# Lab notebook: a minibinder against a 2'-5' RNA ligase superfamily protein

Target, 2'-5' RNA ligase superfamily protein from Flavobacterium (possibly one domain of it): MEGHYSVAFYPSETVIAQVKGMKERLSDKVGWFHSKNSVGHITVCEFKASDAVIEKVKQQLTRLADGFEPVKVRLTNFGSYPNGAFFIAPDAISKSNLKPIMKRINDTLIIKNLHKSDDPHLSIARRLTPEHIETAYKMFTEIDTHFLCESMVLRKFNETIKQFEVTDTFPFQGNPQKEIQGTLF

Binder, starting design: SLSSEPMTGESYREAMELLRAFYAEVRGRPMSLEEYARFMREMVEALLPHLDGDITQGQFIEAFLRVAKKFGFSDEEVEQLRQLLERLFAELSQ

Co-folded model of the target and the binder:
């Protein structure tokens, strides 16, 4: 019996509300789209795990978070992928601070078939049609907002409501890590 | 092989940055937001047959070059883009 899990960064309530407004404006123009009703977040990874494996993953996430420092994230661009994703992207400095944290998490977890993110982004929509991608770019041209990333969350997909729900929060503590040579963070 | 390696968020982003840089070099001006949005629209259209699975680097390159031809890049420019994309993806895989 495996659950479907995600590790993510949630932004501030202010940014969540801003993104909710963008999702609502887009849906008023193009109708329903994938992730329309999801809370705005930056995904680190998704995976399936048994109850026994997820307990080990929680221990790993606790140890990782103990060593991570809070990171200021500034969101300054809209972007897309050709798979129909439309999103808000961090600026270069924020990416340079987030990517090592995401890589450290993704390299540490004991999950074989981890669906990793290596390009931090805050999703507005997924699987937009060709026309809807173009519409989104006409509607959304400039953004400049920010939040402090000071934790990561573990989420479990709830099959009844068809949404991920947060099950655990792992605050970043900024403690020095005692690790083998070559790891300073 | 590169042709079977999956695309990632970083490989998508780097490929689109490569497009903008190449466009600016060849055309002597930056790609406008409107032009970029139309290119992305065409890319989503070209990749529709592959969206239910992982899009491979090979599938992406094939689609990208087909769309580049629609945007009026010459055969020589399309071949340059292919070589640049292959080099980029090889470097990202390390």
């Amino acid at each position: 019996m495996e659950g479907h899990y995600s590790v993510a960064f949630y932004p501030s309530e202010t940014v969540i509300a801003q993104v909710k407004g963008m999702k609502e404006r887009l849906s008023d123009k193009v109708g329903w789209f994938h992730s329309k009703n999801s809370v705005g977040h930056i995904t680190v990874c998704e995976f399936k795990a048994s109850d026994a494996v997820i307990e080990k993953v929680k221990q790993q996430l606790t140890r990782l978070a103990d060593g991570f420092e809070p990171v200021k994230v500034r969101l300054t661009n809209f972007g897309s992928y050709p798979n129909g994703a439309f999103f808000i992207a961090p600026d270069a400095i924020s990416k340079s601070n987030l990517k090592p944290i995401m890589k450290r998490i993704n390299d540490t977890l004991i999950i074989k078939n981890l669906h990793k993110s290596d390009d931090p982004h805050l999703s507005i929509a997924r699987r937009l049609t060709p026309e809807h991608i173009e519409t989104a770019y006409k509607m959304f041209t400039e953004i400049d907002t920010h939040f402090l990333c000071e934790s990561m969350v573990l989420r479990k997909f709830n099959e009844t409501i068809k949404q991920f729900e947060v099950t655990d929060t792992f605050p970043f503590q900024g403690n020095p890590q005692k690790e083998i040579q070559g790891t300073l963070f | 092989s590169l042709s079977s390696e999956p695309m990632t968020g970083e490989s998508y982003r780097e490929a689109m940055e490569l497009l903008r840089a190449f466009y600016a070099e060849v055309r002597g001006r930056p790609m406008s937001l409107e032009e970029y949005a139309r290119f992305m629209r065409e890319m989503v259209e070209a990749l529709l047959p592959h969206l239910d699975g992982d899009i491979t680097q090979g599938q992406f390159i094939e689609a990208f070059l087909r769309v580049a031809k629609k945007f009026g890049f010459s055969d020589e420019e399309v071949e340059q883009l292919r070589q640049l994309l292959e080099r980029l993806f090889a470097e990202l895989s390390q």

The structures here are computer models, and every effect on binding comes from a computed interface score; nothing was measured at the bench.

## 1. E10I/E45V

This mutant, like each one below, was built on the best-scoring design so far, the baseline; here that was the starting design. Predicted affinity decreased greatly, and the baseline stayed. In helix 1, E10 had paired with target K99 while its negative charge also sat close to target D118. In helix 2, E45 had lain against target P130. The mutant gave no trustworthy pose, so its new contacts could not be read. Greasy I10 probably suited these charged neighbors poorly, though E45V may share the blame.

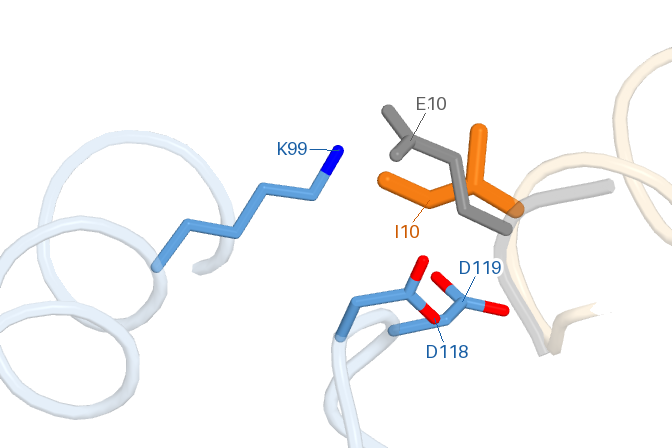
Close-up of E10I, with the old side chain in gray, the new one in orange and target residues K99, D118 and D119 in blue. In every panel, a dashed line is a polar contact in that particular model; some don't hold up in repeat predictions, and the text doesn't count them.

## 2. M40L/V44I

The pair was computed to be strongly unfavorable, so the baseline was kept. Both residues sit in the middle of helix 2. M40 had nestled against target S80, P82 and I133, and V44 against target P82 and P130. The edits swapped one greasy side chain for another, yet the model no longer settled on a reliable pose. The old contacts don't explain so large a drop; perhaps this packed patch is sensitive to side-chain shape, but the two edits were not separated.

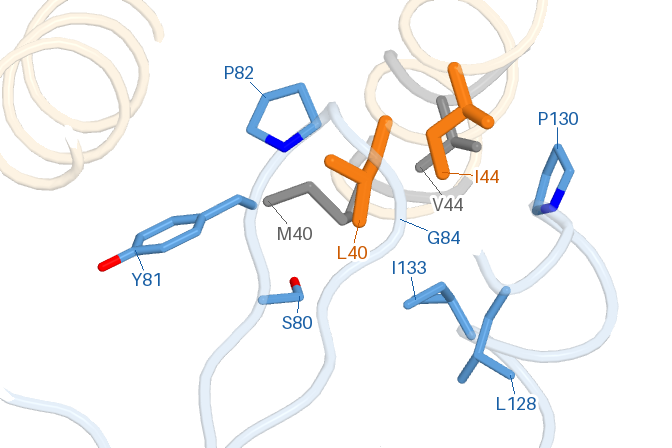
Close-up of M40L and V44I, with target residues S80, Y81, P82, G84, L128, P130 and I133.

## 3. R13H/R41Q

By the score this mutant was far inferior, and it was not carried forward. R13 in helix 1 had formed a salt bridge with target D119, although target K95 and K99 lay close by with the same charge. R41 in helix 2 had formed salt bridges with target E131 and E134. No dependable pose came back. Q41 carries no charge to offer those acids, which may account for part of the loss; the share due to R13H is unknown.

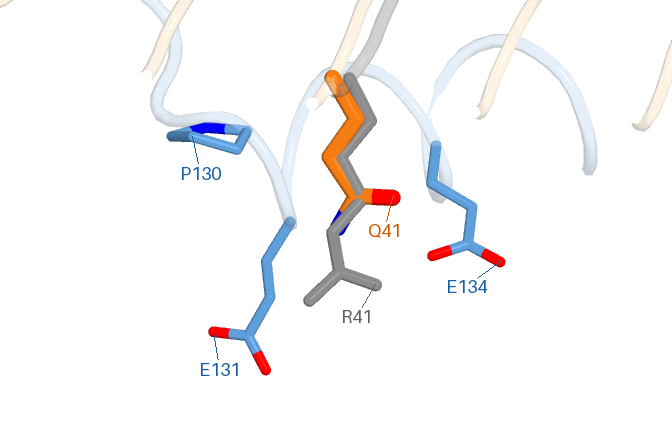
Close-up of R41Q, with target residues P130, E131 and E134.

## 4. T8H/Y12L

Predicted affinity fell sharply, leaving the baseline unchanged. T8, in the loop before helix 1, had hydrogen-bonded to target D118. Y12, in helix 1, had rested on target Y81 and P82. The model could not place the mutant with confidence, so neither H8 nor L12 has contacts worth reading. Histidine is bulkier than threonine and may have disturbed the bond to D118, but Y12L could equally be responsible.

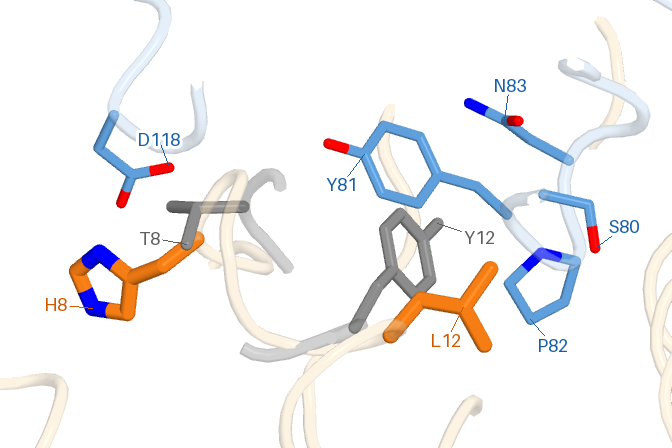
Close-up of Y12L and T8H, the mutant laid onto the earlier design's pose, with target residues S80, Y81, P82, N83 and D118.

## 5. L33T/L47M

The score hardly moved, and without a gain the baseline stood. L33, in helix 2, had packed against target Y137 and T141; the smaller T33 only grazed Y137. M47, further along the helix, kept L47's contact with target P82. Elsewhere, V44 picked up target G84 while M40 let go of target I133. The reduced contact at position 33 was probably offset, or mattered little, since both leucine and methionine could cover P82.

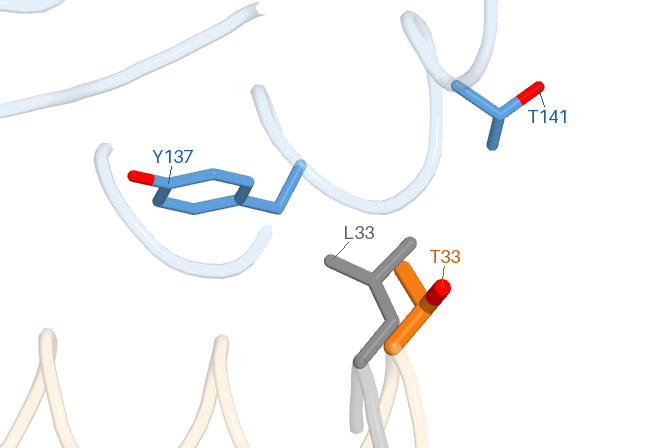
Close-up of L33T, with target residues Y137 and T141.

## 6. E10S/D52E

This mutant was superior by the score and became the new baseline. E10 gave up its salt bridge with target K99, but S10 kept the backbone hydrogen bond to target D118 and added one from its side chain. The backbone bond from neighboring G9 to D118 disappeared. E52, in the loop after helix 2, formed a salt bridge with target R127, where D52 had no steady contact. Removing a negative charge beside D118 likely helped, but the gain can't be divided between the edits.

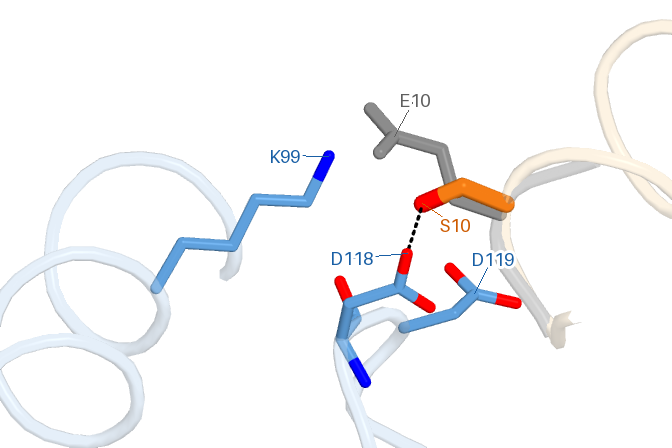
Close-up of E10S, with target residues K99, D118 and D119.

## 7. L33R/L51M

The double edit was computed to be unfavorable, and the baseline from mutant 6 was retained. That happened despite apparently richer contacts. R33 still lay against target Y137 and T141, and its side chain now hydrogen-bonded to the backbone of target Y137 and F140. At the far end of helix 2, M51 packed on target N83, which L51 had only brushed along with target R127. The contacts do not explain the loss.

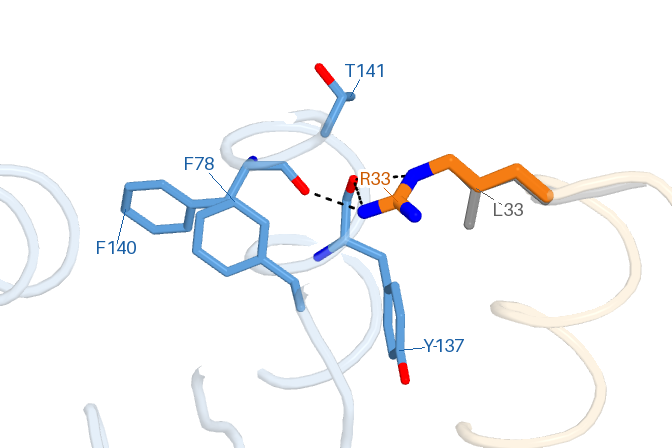
Close-up of L33R, with target residues F78, Y137, F140 and T141.

## 8. R13T/L33R

Predicted affinity increased, and this mutant became the baseline. R33 made the same contacts as in mutant 7: packing on target Y137 and T141, with side-chain hydrogen bonds to the backbone of Y137 and F140. At position 13, the salt bridge with target D119 gave way to a hydrogen bond from T13. The uncharged threonine also no longer opposed target K95, a plausible benefit. E52 lost its salt bridge with target R127. Mutants 7 and 8 shared both L33R and their baseline, so the second edit separated them, whether because R13T helped or L51M hurt.

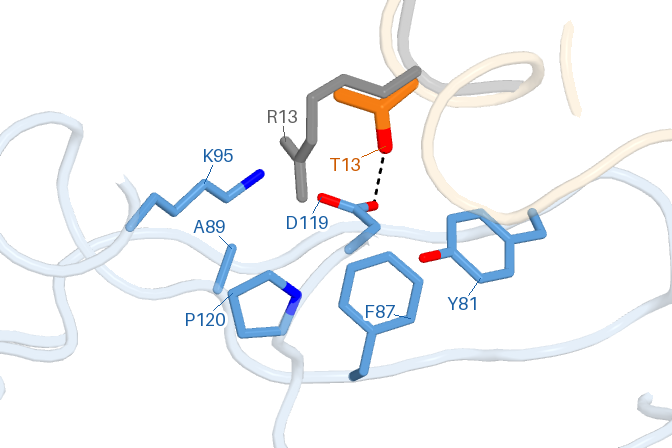
Close-up of R13T, with target residues Y81, F87, A89, K95, D119 and P120.

## 9. T13K/A37Y

By the score the mutant was far inferior, so the baseline did not change. T13 had hydrogen-bonded to target D119; K13 lost that bond and placed a positive charge near target K95. That repulsion offers a likely reason for at least some of the drop. In helix 2, Y37 still packed on target Y137, as A37 had. Y12 gained target N83 and V44 gained target G84, while R41 lost its packing on target E131. The part played by A37Y remains open.

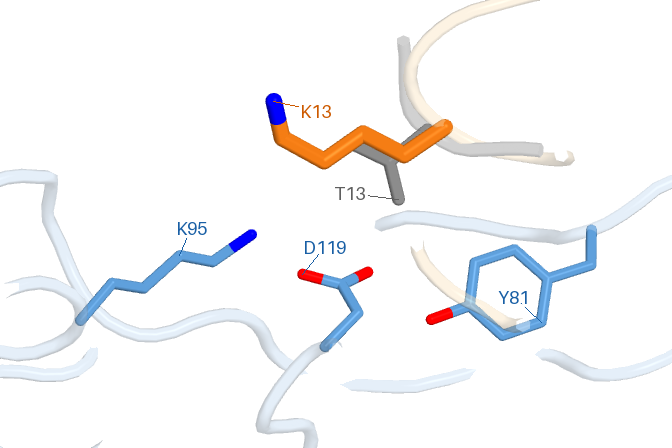
Close-up of T13K, with target residues Y81, K95 and D119.

## 10. E45F/F60H

Predicted affinity was essentially unchanged, and the baseline was kept. F45 lay on target P130 just as E45 had. In helix 3, F60 had packed on target P82, which H60 scarcely reached. M40 gained target Y81, but R33 no longer packed on target Y137, nor R41 on target E131. An aromatic ring can sit well against a proline, so F45 may have balanced a loss at position 60; the paired result cannot show it.

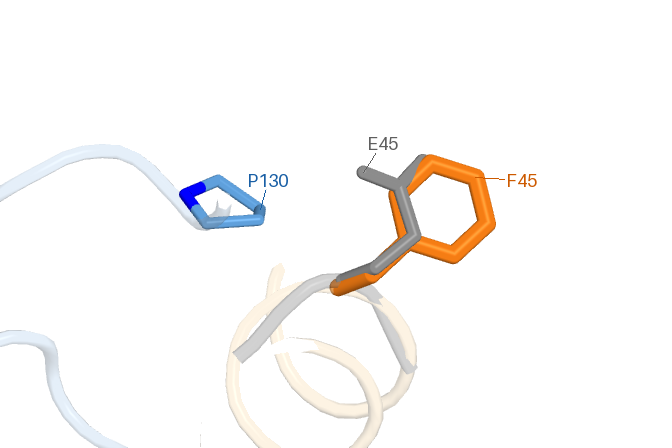
Close-up of E45F, with target residue P130.

## 11. Y12S/A37V

The combination was computed to be neutral and was not carried forward. Y12 had covered target Y81 and P82; the much smaller S12 kept only Y81. In helix 2, V37 held on to target Y137 and also reached target E134, while nearby Y36 lost its packing on Y137. Valine's extra bulk may have made up for the contact lost at position 12. Since the edits came together, tolerance of either one alone is unproven.

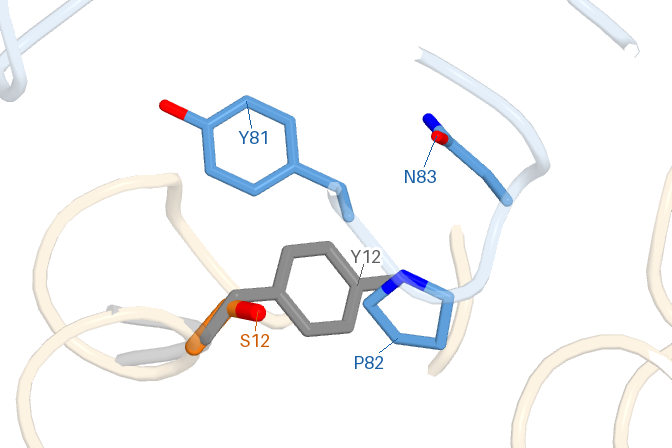
Close-up of Y12S, with target residues Y81, P82 and N83.

## 12. Y12F/R41E

The predicted effect was a large loss of affinity, and the baseline remained in place. F12 packed on target Y81 and P82 as Y12 had. At position 41, the salt bridge with target E134 was replaced by a negative charge facing another, though E41 still touched target P130 and E134. That charge reversal is the likeliest reason for the drop. S10 also lost its hydrogen bonds to target D118, so the damage extended beyond helix 2.

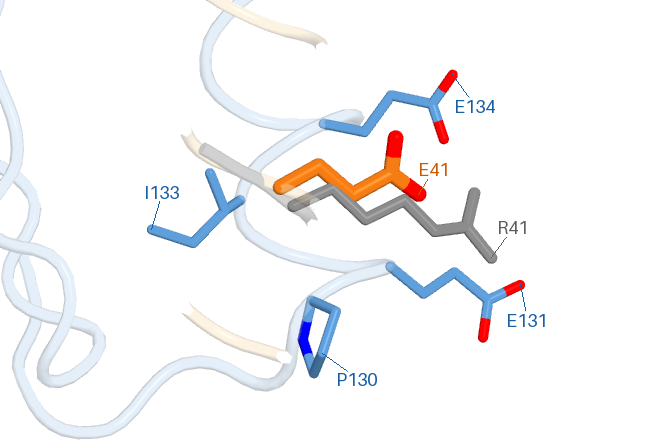
Close-up of R41E, with target residues P130, E131, I133 and E134.

## 13. M16F/E45R

Superior by the score, this mutant replaced the baseline. In helix 1, M16 had lacked any steady target contact, whereas F16 packed on target P82. In helix 2, R45 kept E45's packing on target P130 and added a salt bridge with target E131. R41 stopped packing on E131. A positive charge next to an acidic residue and a ring against a proline are both plausible gains, but the edits were not tested apart.

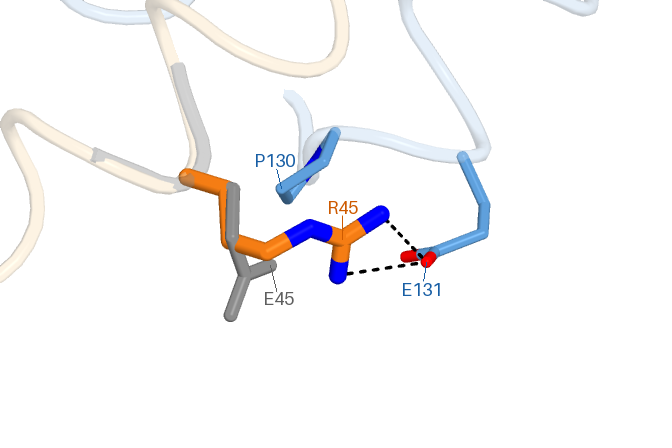
Close-up of E45R, with target residues P130 and E131.

## 14. Y12V/T13K

Predicted affinity dropped steeply, and the baseline from mutant 13 held. Y12 had packed on target Y81 and P82, and T13 had hydrogen-bonded to target D119. The model found no reliable pose, so the replacements' contacts are unknown. As in mutant 9, K13 would bring a positive charge toward target K95, which may have contributed. Y12V also removed a large aromatic side chain, and its share is unresolved.

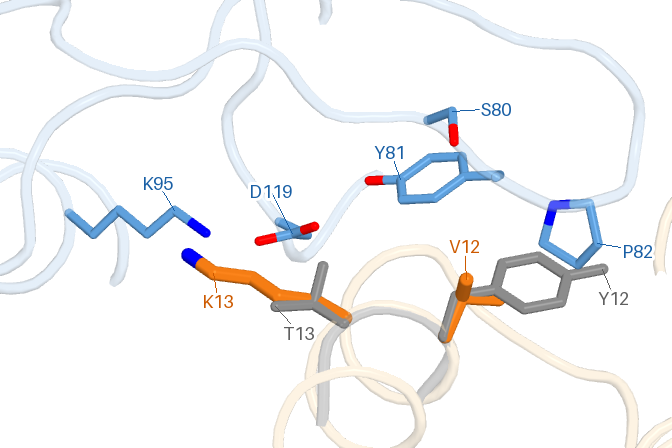
Close-up of Y12V and T13K, the mutant laid onto the earlier design's pose, with target residues S80, Y81, P82, K95 and D119.

## 15. S10G/S11E

The score stayed level, so the baseline was left as it was. G10 preserved the backbone hydrogen bond that S10 had made to target D118. Neither S11 nor E11 had a steady contact with the target. L51 was unaffected, while I55 newly packed on target N83. Keeping the backbone bond probably explains why losing the serine side chain cost little.

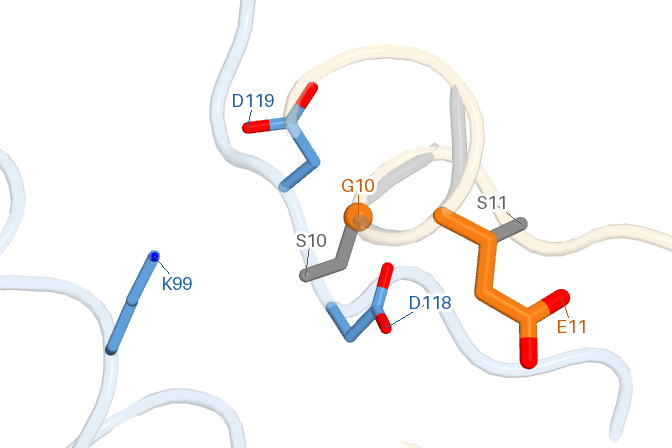
Close-up of S10G and S11E, with target residues K99, D118 and D119.

## The best design

Mutant 13 was the overall best, predicted to bind far better than the starting design. It carried E10S, R13T, M16F, L33R, E45R and D52E.

Final design: SLSSEPMTGSSYTEAFELLRAFYAEVRGRPMSREEYARFMREMVRALLPHLEGDITQGQFIEAFLRVAKKFGFSDEEVEQLRQLLERLFAELSQ

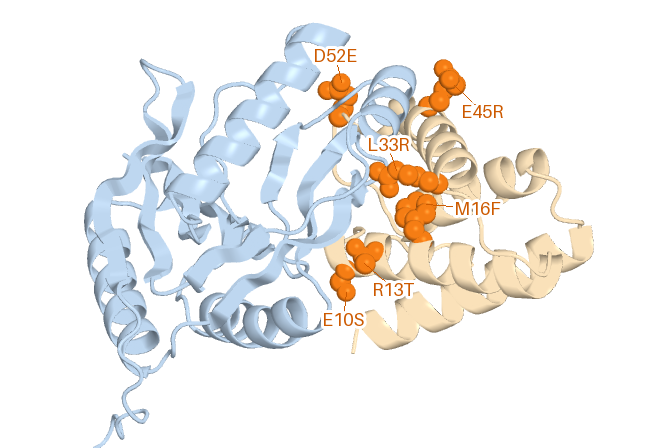
The whole final complex, with the target in pale blue, the binder in pale orange and the side chains that differ from the start shown as orange spheres.

## What this target wants from a binder

The predictions favor a greasy helix 2 surface over target P82 and P130. M40, M43, V44 and L47 supply it, with F16 and F60 adding rings against P82. Even the mild M40L/V44I pair scored far worse, so that patch deserves caution, while L47M was tolerated alongside L33T.

Beside the acidic residues E131 and E134, positive side chains are favored. R41 is the clearest case: both mutants that removed its charge scored far worse, though each carried a second edit. R45 joined a winning pair.

Near target D118 and D119, small polar residues look best. S10 and T13 each arrived in an improved mutant, and G10 held level. Lysine at 13 is best avoided: both mutants carrying it scored far worse, and it sits near K95.

At position 33, arginine can bond to the target's backbone, but its score depended on its partner edit. Y12 covers Y81 and P82, yet its need for an aromatic ring is unsettled: Y12S came out level alongside A37V, while Y12F fell with R41E.